The target is a STAS/SEC14 domain-containing protein from Paenibacillus.

Target sequence: MSTANVLDKQKRIIEIKWIGLPKPEEVDRLTERVLLLRSEFSSPTFKVLVDMRESLVFSKESQARLVEHQRQLRDSGMSHAAIITQKALTTMQLKRSAREAGNDTESHFENADEALGFLQSQA

Starting nanobody, numbered sequentially along the chain: QVQLQESGGGLVQPGGSLRLSCAASGDVSSVINMGWYRQSPGKQRELVATITSRGRIFHVYSVKGRFTISRENAKNAWYLQMNSLKPEDTGVYYCHAVSRSSPFSWGQGTQVTVSS

The two are predicted to dock like this:
């Protein structure tokens, strides 16, 4: 089951873990969860650590909801996203979704410590 | 600062409708995201709907098709039209703003009770 939680309140980092093959309604629930978590930050911006290591390739229907997920987060103040993925197909799917959403906040990492360090170094 | 005032709550029968209003004052131009949230007795606060300054709208699945968030630009007001109300929609509804100028803002809440 995919999750979203505050990882670092001071640095305004929300962690999203995508697990398995999320259905379209699960993608939308994660959008709801992130928007709720974001509402507790007083800053206009927040950052997201996205762990894709336990995720399978999203279905066509779920990818359409992922595009909307990215648009909602971007419009709600997501300034940086650090993506942890070690699989070529998942990486290609995420890059395609980001292009469709007009989301240029993503940086991709294979190493979780590098991804977190990158976000912690941002304003 | 942005100040928020909710209104429009009340007691309504299942299947009925209510329209919640959120009037904003102060530095309204700094608002980048406005949302409605609710808290039912014994539960954590949950998202209902959001609208961004770019006009992007999101409704949660439990209210999709029944509730509509909207903005009236001339009045610095946001609304939640609630149709086909159910007992599980009962709770305190809060208006929330994310602004470029901290701190962020919550309204005081308005009670919605759906009961026969």
């Amino acid at each position: 089951m995919s999750t979203a939680n505050v990882l670092d309140k001071q640095k305004r980092i929300i962690e999203i873990k995508w697990i398995g093959l999320p259905k379209p309604e699960e993608v939308d629930r994660l959008t709801e969860r992130v928007l709720l978590l974001r509402s507790e930050f007083s800053s206009p911006t927040f950052k997201v650590l996205v762990d894709m290591r336990e995720s399978l390739v999203f279905s066509k229907e779920s990818q359409a909801r992922l595009v909307e997920h990215q648009r909602q987060l971007r419009d709600s103040g997501m300034s940086h996203a650090a993506i942890i993925t070690q699989k070529a197909l998942t990486t290609m799917q995420l890059k395609r979704s980001a292009r469709e959403a007009g989301n240029d906040t993503e940086s991709h990492f294979e190493n979780a410590d590098e991804a977190l360090g990158f976000l912690q170094s941002q304003a | 600062q942005v100040q928020l005032q909710e209104s429009g709550g009340g007691l309504v029968q299942p299947g009925g409708s209510l329209r919640l209003s959120c009037a904003a004052s102060g530095d309204v131009s700094s608002v980048i995201n406005m949302g409605w949230y609710r808290q039912s007795p014994g539960k954590q606060r949950e998202l209902v709907a959001t609208i961004t300054s770019r006009g992007r709208i999101f409704h949660v699945y439990s209210v999709k098709g029944r509730f509509t968030i909207s903005r009236e630009n001339a009045k610095n007001a946001w609304y939640l039209q609630m149709n086909s109300l159910k007992p599980e929609d009962t709770g305190v509804y809060y208006c929330h703003a994310v602004s470029r100028s901290s701190p962020f803002s919550w309204g005081q809440g308005t009670q919605v009770t759906v009961s026969s």

All structures and outcomes here are computed predictions, with no assay behind them.

The first candidate makes T52L and R56Y in the nanobody's CDR2, and the modelled interface deteriorates sharply. In the template, T52 rests against target D75, while R56 forms salt bridges with target E68 and D75. The mutant has no reliable pose. Taking a positive charge away from two carboxylates is a plausible cause, though the leucine may contribute.

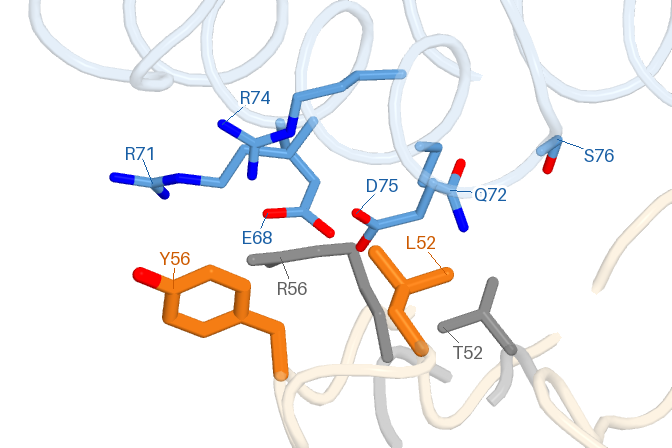
T52L and R56Y near target E68, R71, Q72 and D75, with old side chains gray, new ones orange and target residues blue. The close-ups each come from a single predicted structure, whose polar contacts are dashed; the text counts only contacts that most of the models share.

Pairing F58L in CDR2 with P103G in CDR3 leaves predicted affinity about the same. F58 lies against target T31, E32, L35 and Q72, and the smaller leucine keeps only Q72. G103 grazes target S42 and S43, where proline had no steady contact. The template stays.

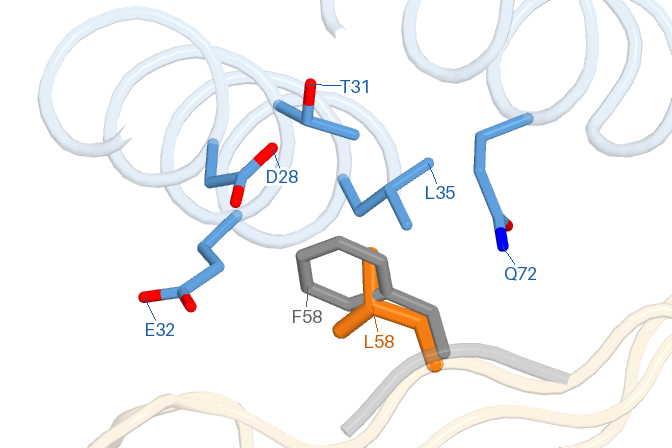
F58L beside target T31, E32, L35 and Q72.

With P103G and F104A together in CDR3, predicted affinity increases greatly. F104 simply packed on target S42, whereas A104 also makes a backbone-to-backbone hydrogen bond with it. Binder T52 gains a hydrogen bond to target D75 and framework W106 settles on target S39, although binder I32 loses its packing on target P44. A flexible glycine and a small alanine may let the two backbones approach, but neither mutation is tested alone. This becomes the template.

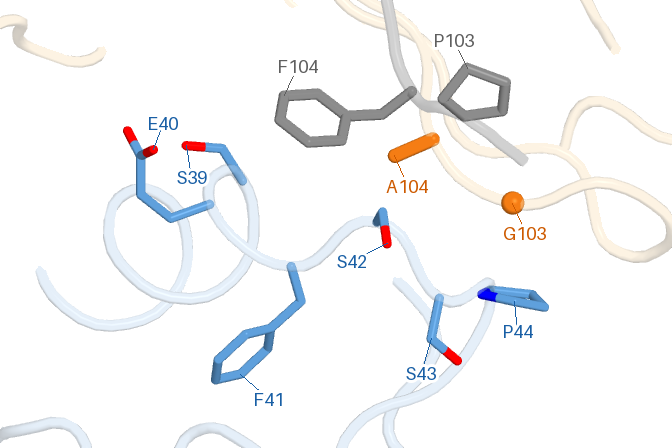
P103G and F104A along target residues S39 to P44.

Next come I57Y in CDR2 and S99M in CDR3, a combination predicted to be very harmful. The backbone hydrogen bond from position 57 to target Q72 disappears, as do the hydrogen bond from binder T52 and the salt bridge from binder R54 to target D75. Position 99 only skims target P44 either way. The losses cluster in CDR2, suggesting that the tyrosine shifts this loop.

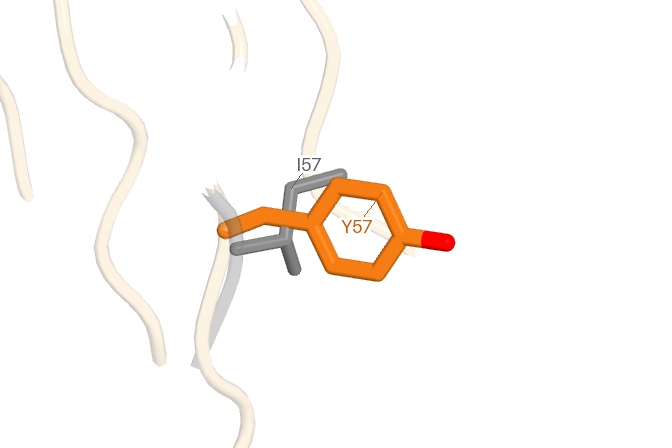
I57Y, with no target residue close enough to be drawn.

Combining N33A in CDR1 with R56W makes the modelled interface deteriorate badly. Alanine cannot make N33's side-chain hydrogen bond to target S76, and tryptophan cannot replace R56's salt bridges. No dependable pose emerges, and either loss could be responsible.

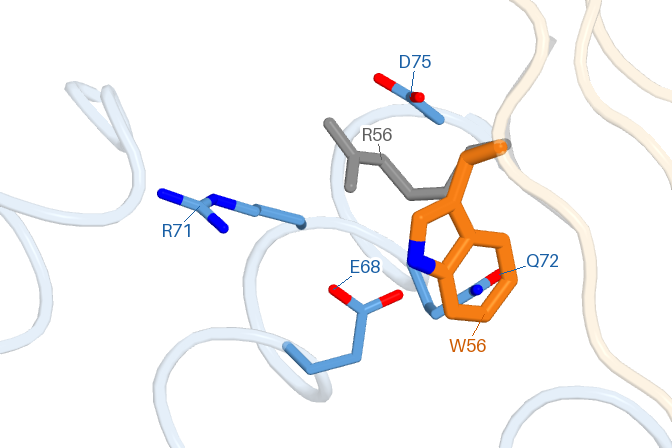
R56W laid onto the earlier design's pose, near target E68, R71, Q72 and D75.

A104Y, on its own, brings a large decrease in predicted affinity. A104 sat backbone to backbone with target S42, and with tyrosine there the nanobody cannot be placed with confidence. A bulky ring probably obstructs that close approach.

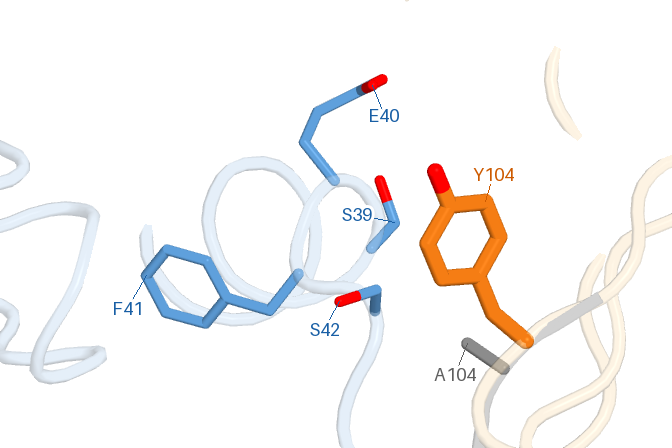
A104Y next to target S39, E40, F41 and S42.

F58L returns, this time alone, and the modelled interface improves. Leucine packs on target E32 and Q72, giving up the phenylalanine's contacts with T31 and L35, while binder R54 gains packing on target D75. A smaller hydrophobic side chain may let CDR2 seat better, though the benefit seems to depend on context, since the earlier pairing showed none. L58 joins G103 and A104 in the template.

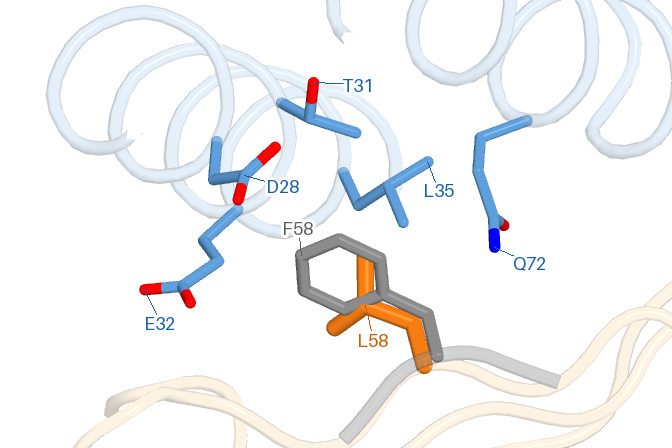
F58L facing target T31, E32, L35 and Q72.

The CDR3 mutations S99T and R100K are predicted to be harmless, with no real gain. Both are conservative, and both positions just brush target P44 before and after. The template is unchanged.

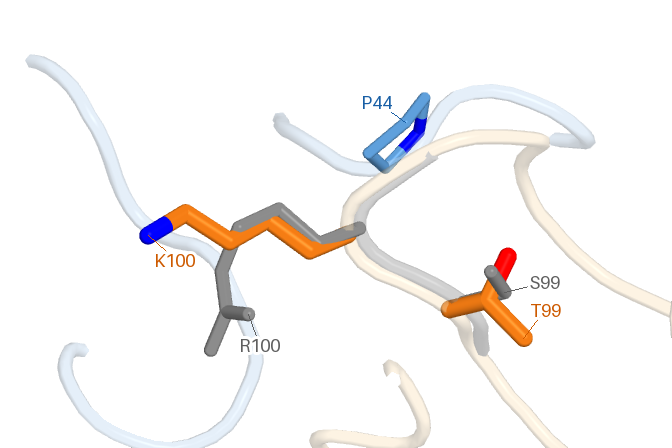
S99T and R100K near target P44.

Under R56H, predicted affinity decreases. Histidine is shorter and mostly uncharged, and it makes only glancing contact with target E68 and D75, where arginine formed salt bridges. Binder I57 and Y61 also lose backbone hydrogen bonds to target Q72 and E32, and new hydrogen bonds from binder T50 and W106 do not compensate. This single mutation supports a role for arginine's charge and reach, even with the positively charged target R71 nearby.

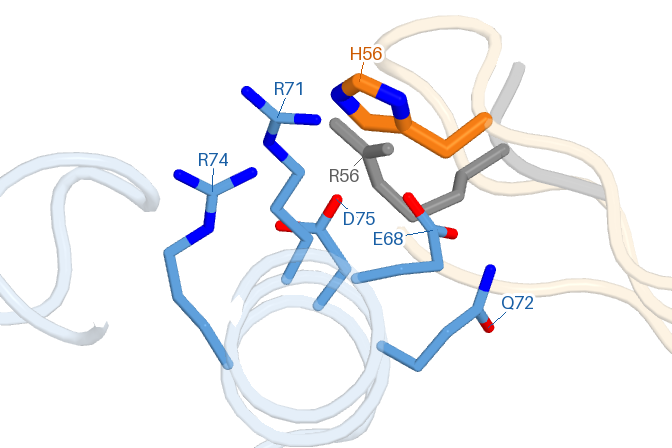
R56H among target E68, R71, Q72, R74 and D75.

A104Y is tried again, now on the L58 template, and is predicted to be strongly harmful. This time a pose is available: tyrosine lies against target F41 and S42, but the backbone hydrogen bond to S42 is gone, as is binder R54's packing on target D75. Contact from the ring is apparently a poor trade for backbone pairing.

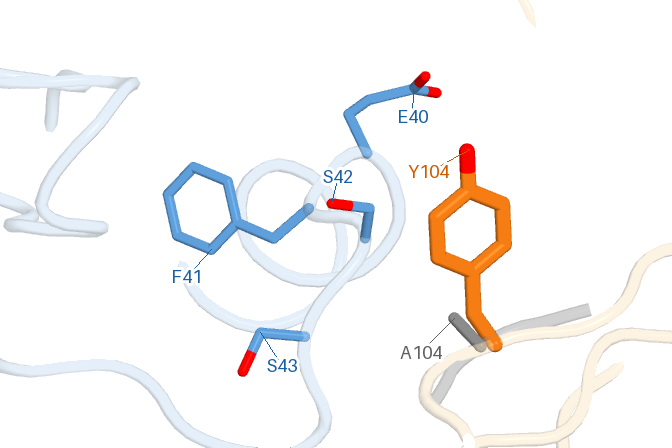
A104Y beside target E40, F41, S42 and S43.

The modelled interface deteriorates when T50N and L58R are introduced in CDR2. N50 gains a hydrogen bond to target Q72, and R58 forms salt bridges with target D28 and E32. However, R58 also comes close to the like charge of target R65, and binder positions 56, 57 and 58 lose their packing or backbone bond with Q72. The new polar contacts seem to come at the cost of the loop's fit.

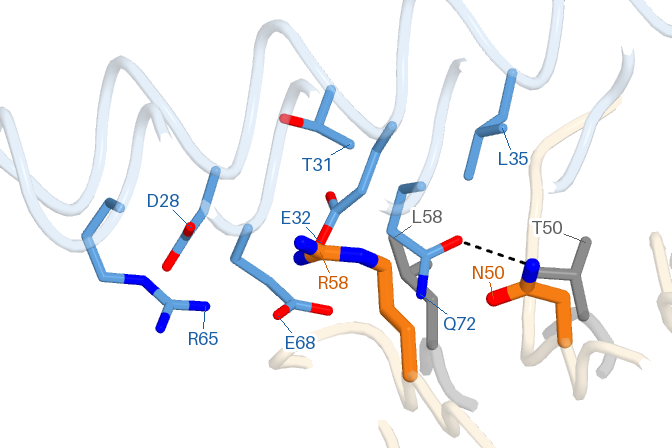
T50N and L58R near target D28, E32, R65 and Q72.

T50V with G103S makes no appreciable difference to predicted affinity. Valine is about threonine's size and makes the same faint contact with target L35 and Q72. Serine is still small and stays lightly against target S42. Neither is carried forward.

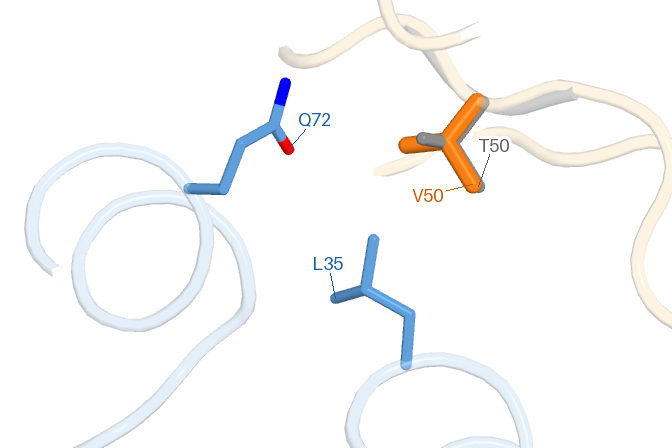
T50V near target L35 and Q72.

For N33V with T52R, predicted affinity decreases steeply. The mutations replace two hydrogen-bonding residues, N33 facing target S76 and T52 facing target D75, and no convincing pose remains. Arginine might seem a natural partner for D75, but it may be too long for this spot. Its effect cannot be separated from the valine's.

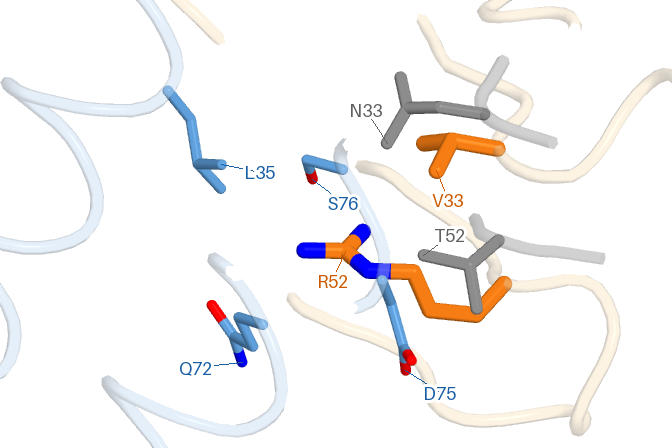
N33V and T52R near target L35, Q72, D75 and S76.

Two tyrosines in CDR1, I32Y and N33Y, are predicted to be helpful. I32 had only marginal contacts, whereas Y32 hydrogen-bonds to target R38 and the backbone of P44, and packs on S76 and G77. Y33 trades asparagine's hydrogen bond to target S76 for packing on both R38 and S76. Binder T52 loses its hydrogen bond to target D75. The rings and hydroxyl groups seem to engage surface that was underused, and the pair enters the template with the credit shared.

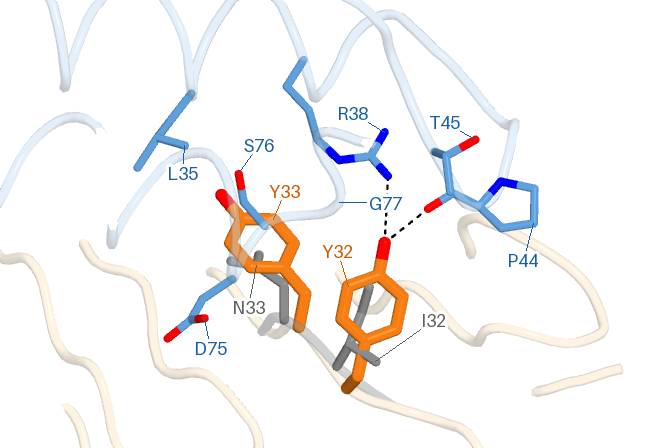
I32Y and N33Y near target R38, P44, S76 and G77.

Adding L58T and G103D causes a major deterioration of the modelled interface, and no trustworthy pose is found. Threonine offers less hydrophobic surface than the leucine that lay on target E32 and Q72. Aspartate puts a charge where glycine sat by target S42, S43 and P44. Either could be the problem.

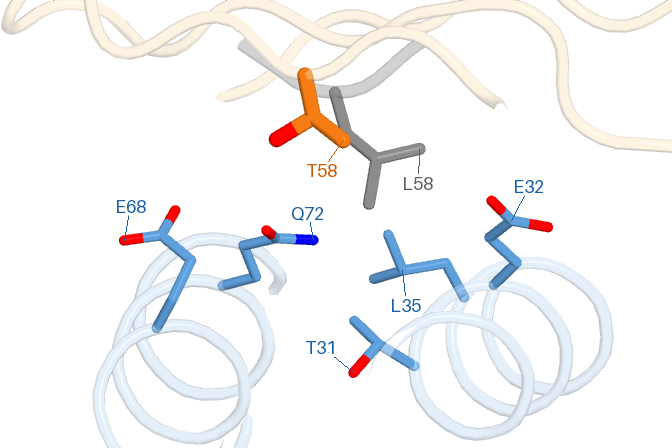
L58T facing target T31, E32, L35 and Q72.

The single mutation Y33R is predicted to be highly harmful. Tyrosine packed on target R38 and S76, and with arginine the pose becomes uncertain. Repulsion from R38, along with loss of the ring, is a reasonable explanation.

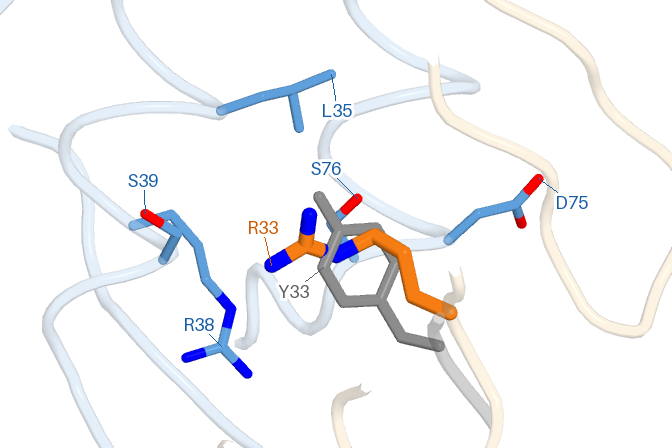
Y33R near target L35, R38, S39 and S76.

R100F in CDR3 leaves the modelled interface essentially unchanged. Phenylalanine, like arginine, hardly reaches target P44, so side-chain chemistry seems to matter little here. The template is kept.

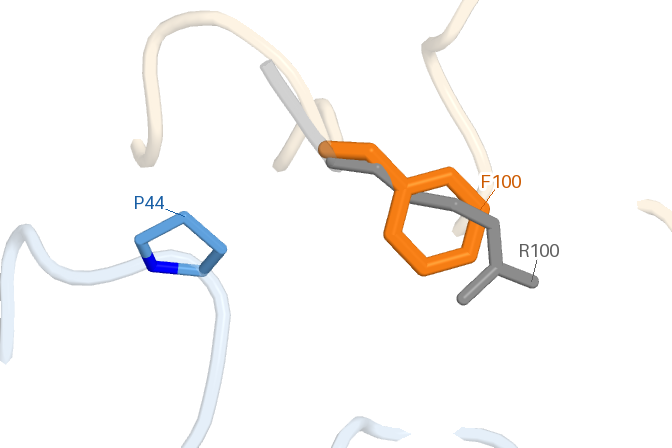
R100F near target P44.

The best design overall carries I32Y, N33Y, F58L, P103G and F104A. Its interface is confidently modelled, and its predicted affinity is far above that of the start.

Final sequence: QVQLQESGGGLVQPGGSLRLSCAASGDVSSVYYMGWYRQSPGKQRELVATITSRGRILHVYSVKGRFTISRENAKNAWYLQMNSLKPEDTGVYYCHAVSRSSGASWGQGTQVTVSS

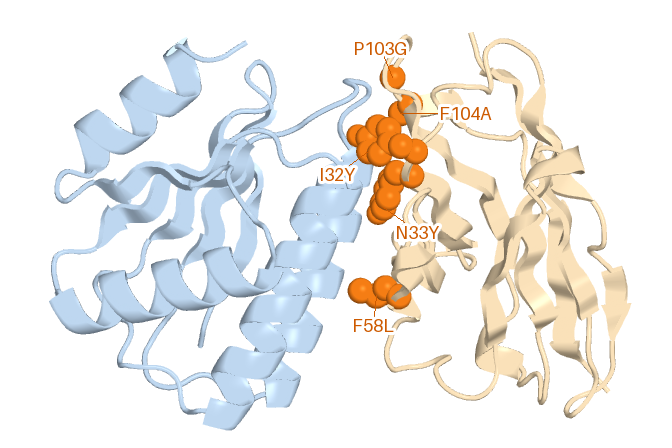
The final complex, with the target pale blue, the binder pale orange and side chains that differ from the start as orange spheres.

Against this target, the predictions favor three main contact areas. In CDR1, they favor tyrosines at 32 and 33, covering target R38, P44, S76 and G77. In CDR2, they favor arginine at 56 for target E68 and D75, leucine at 58 against target E32 and Q72, and keeping T52, R54 and I57, with the latter's backbone bonded to Q72. In CDR3, they favor alanine at 104, paired with the backbone of target S42, and a small uncharged residue at 103. Framework Y37, L47, V60, Y61 and W106 add contacts along the target helix from E32 to S39, though none was varied. Position 100 looks tolerant.

The clearest things to avoid, according to the predictions, are tyrosine at 104, arginine at 33 and giving up the arginine at 56. Larger residues at 52 or 57, polar ones at 58 and aspartate at 103 are also suspect, although they appeared only in double mutants.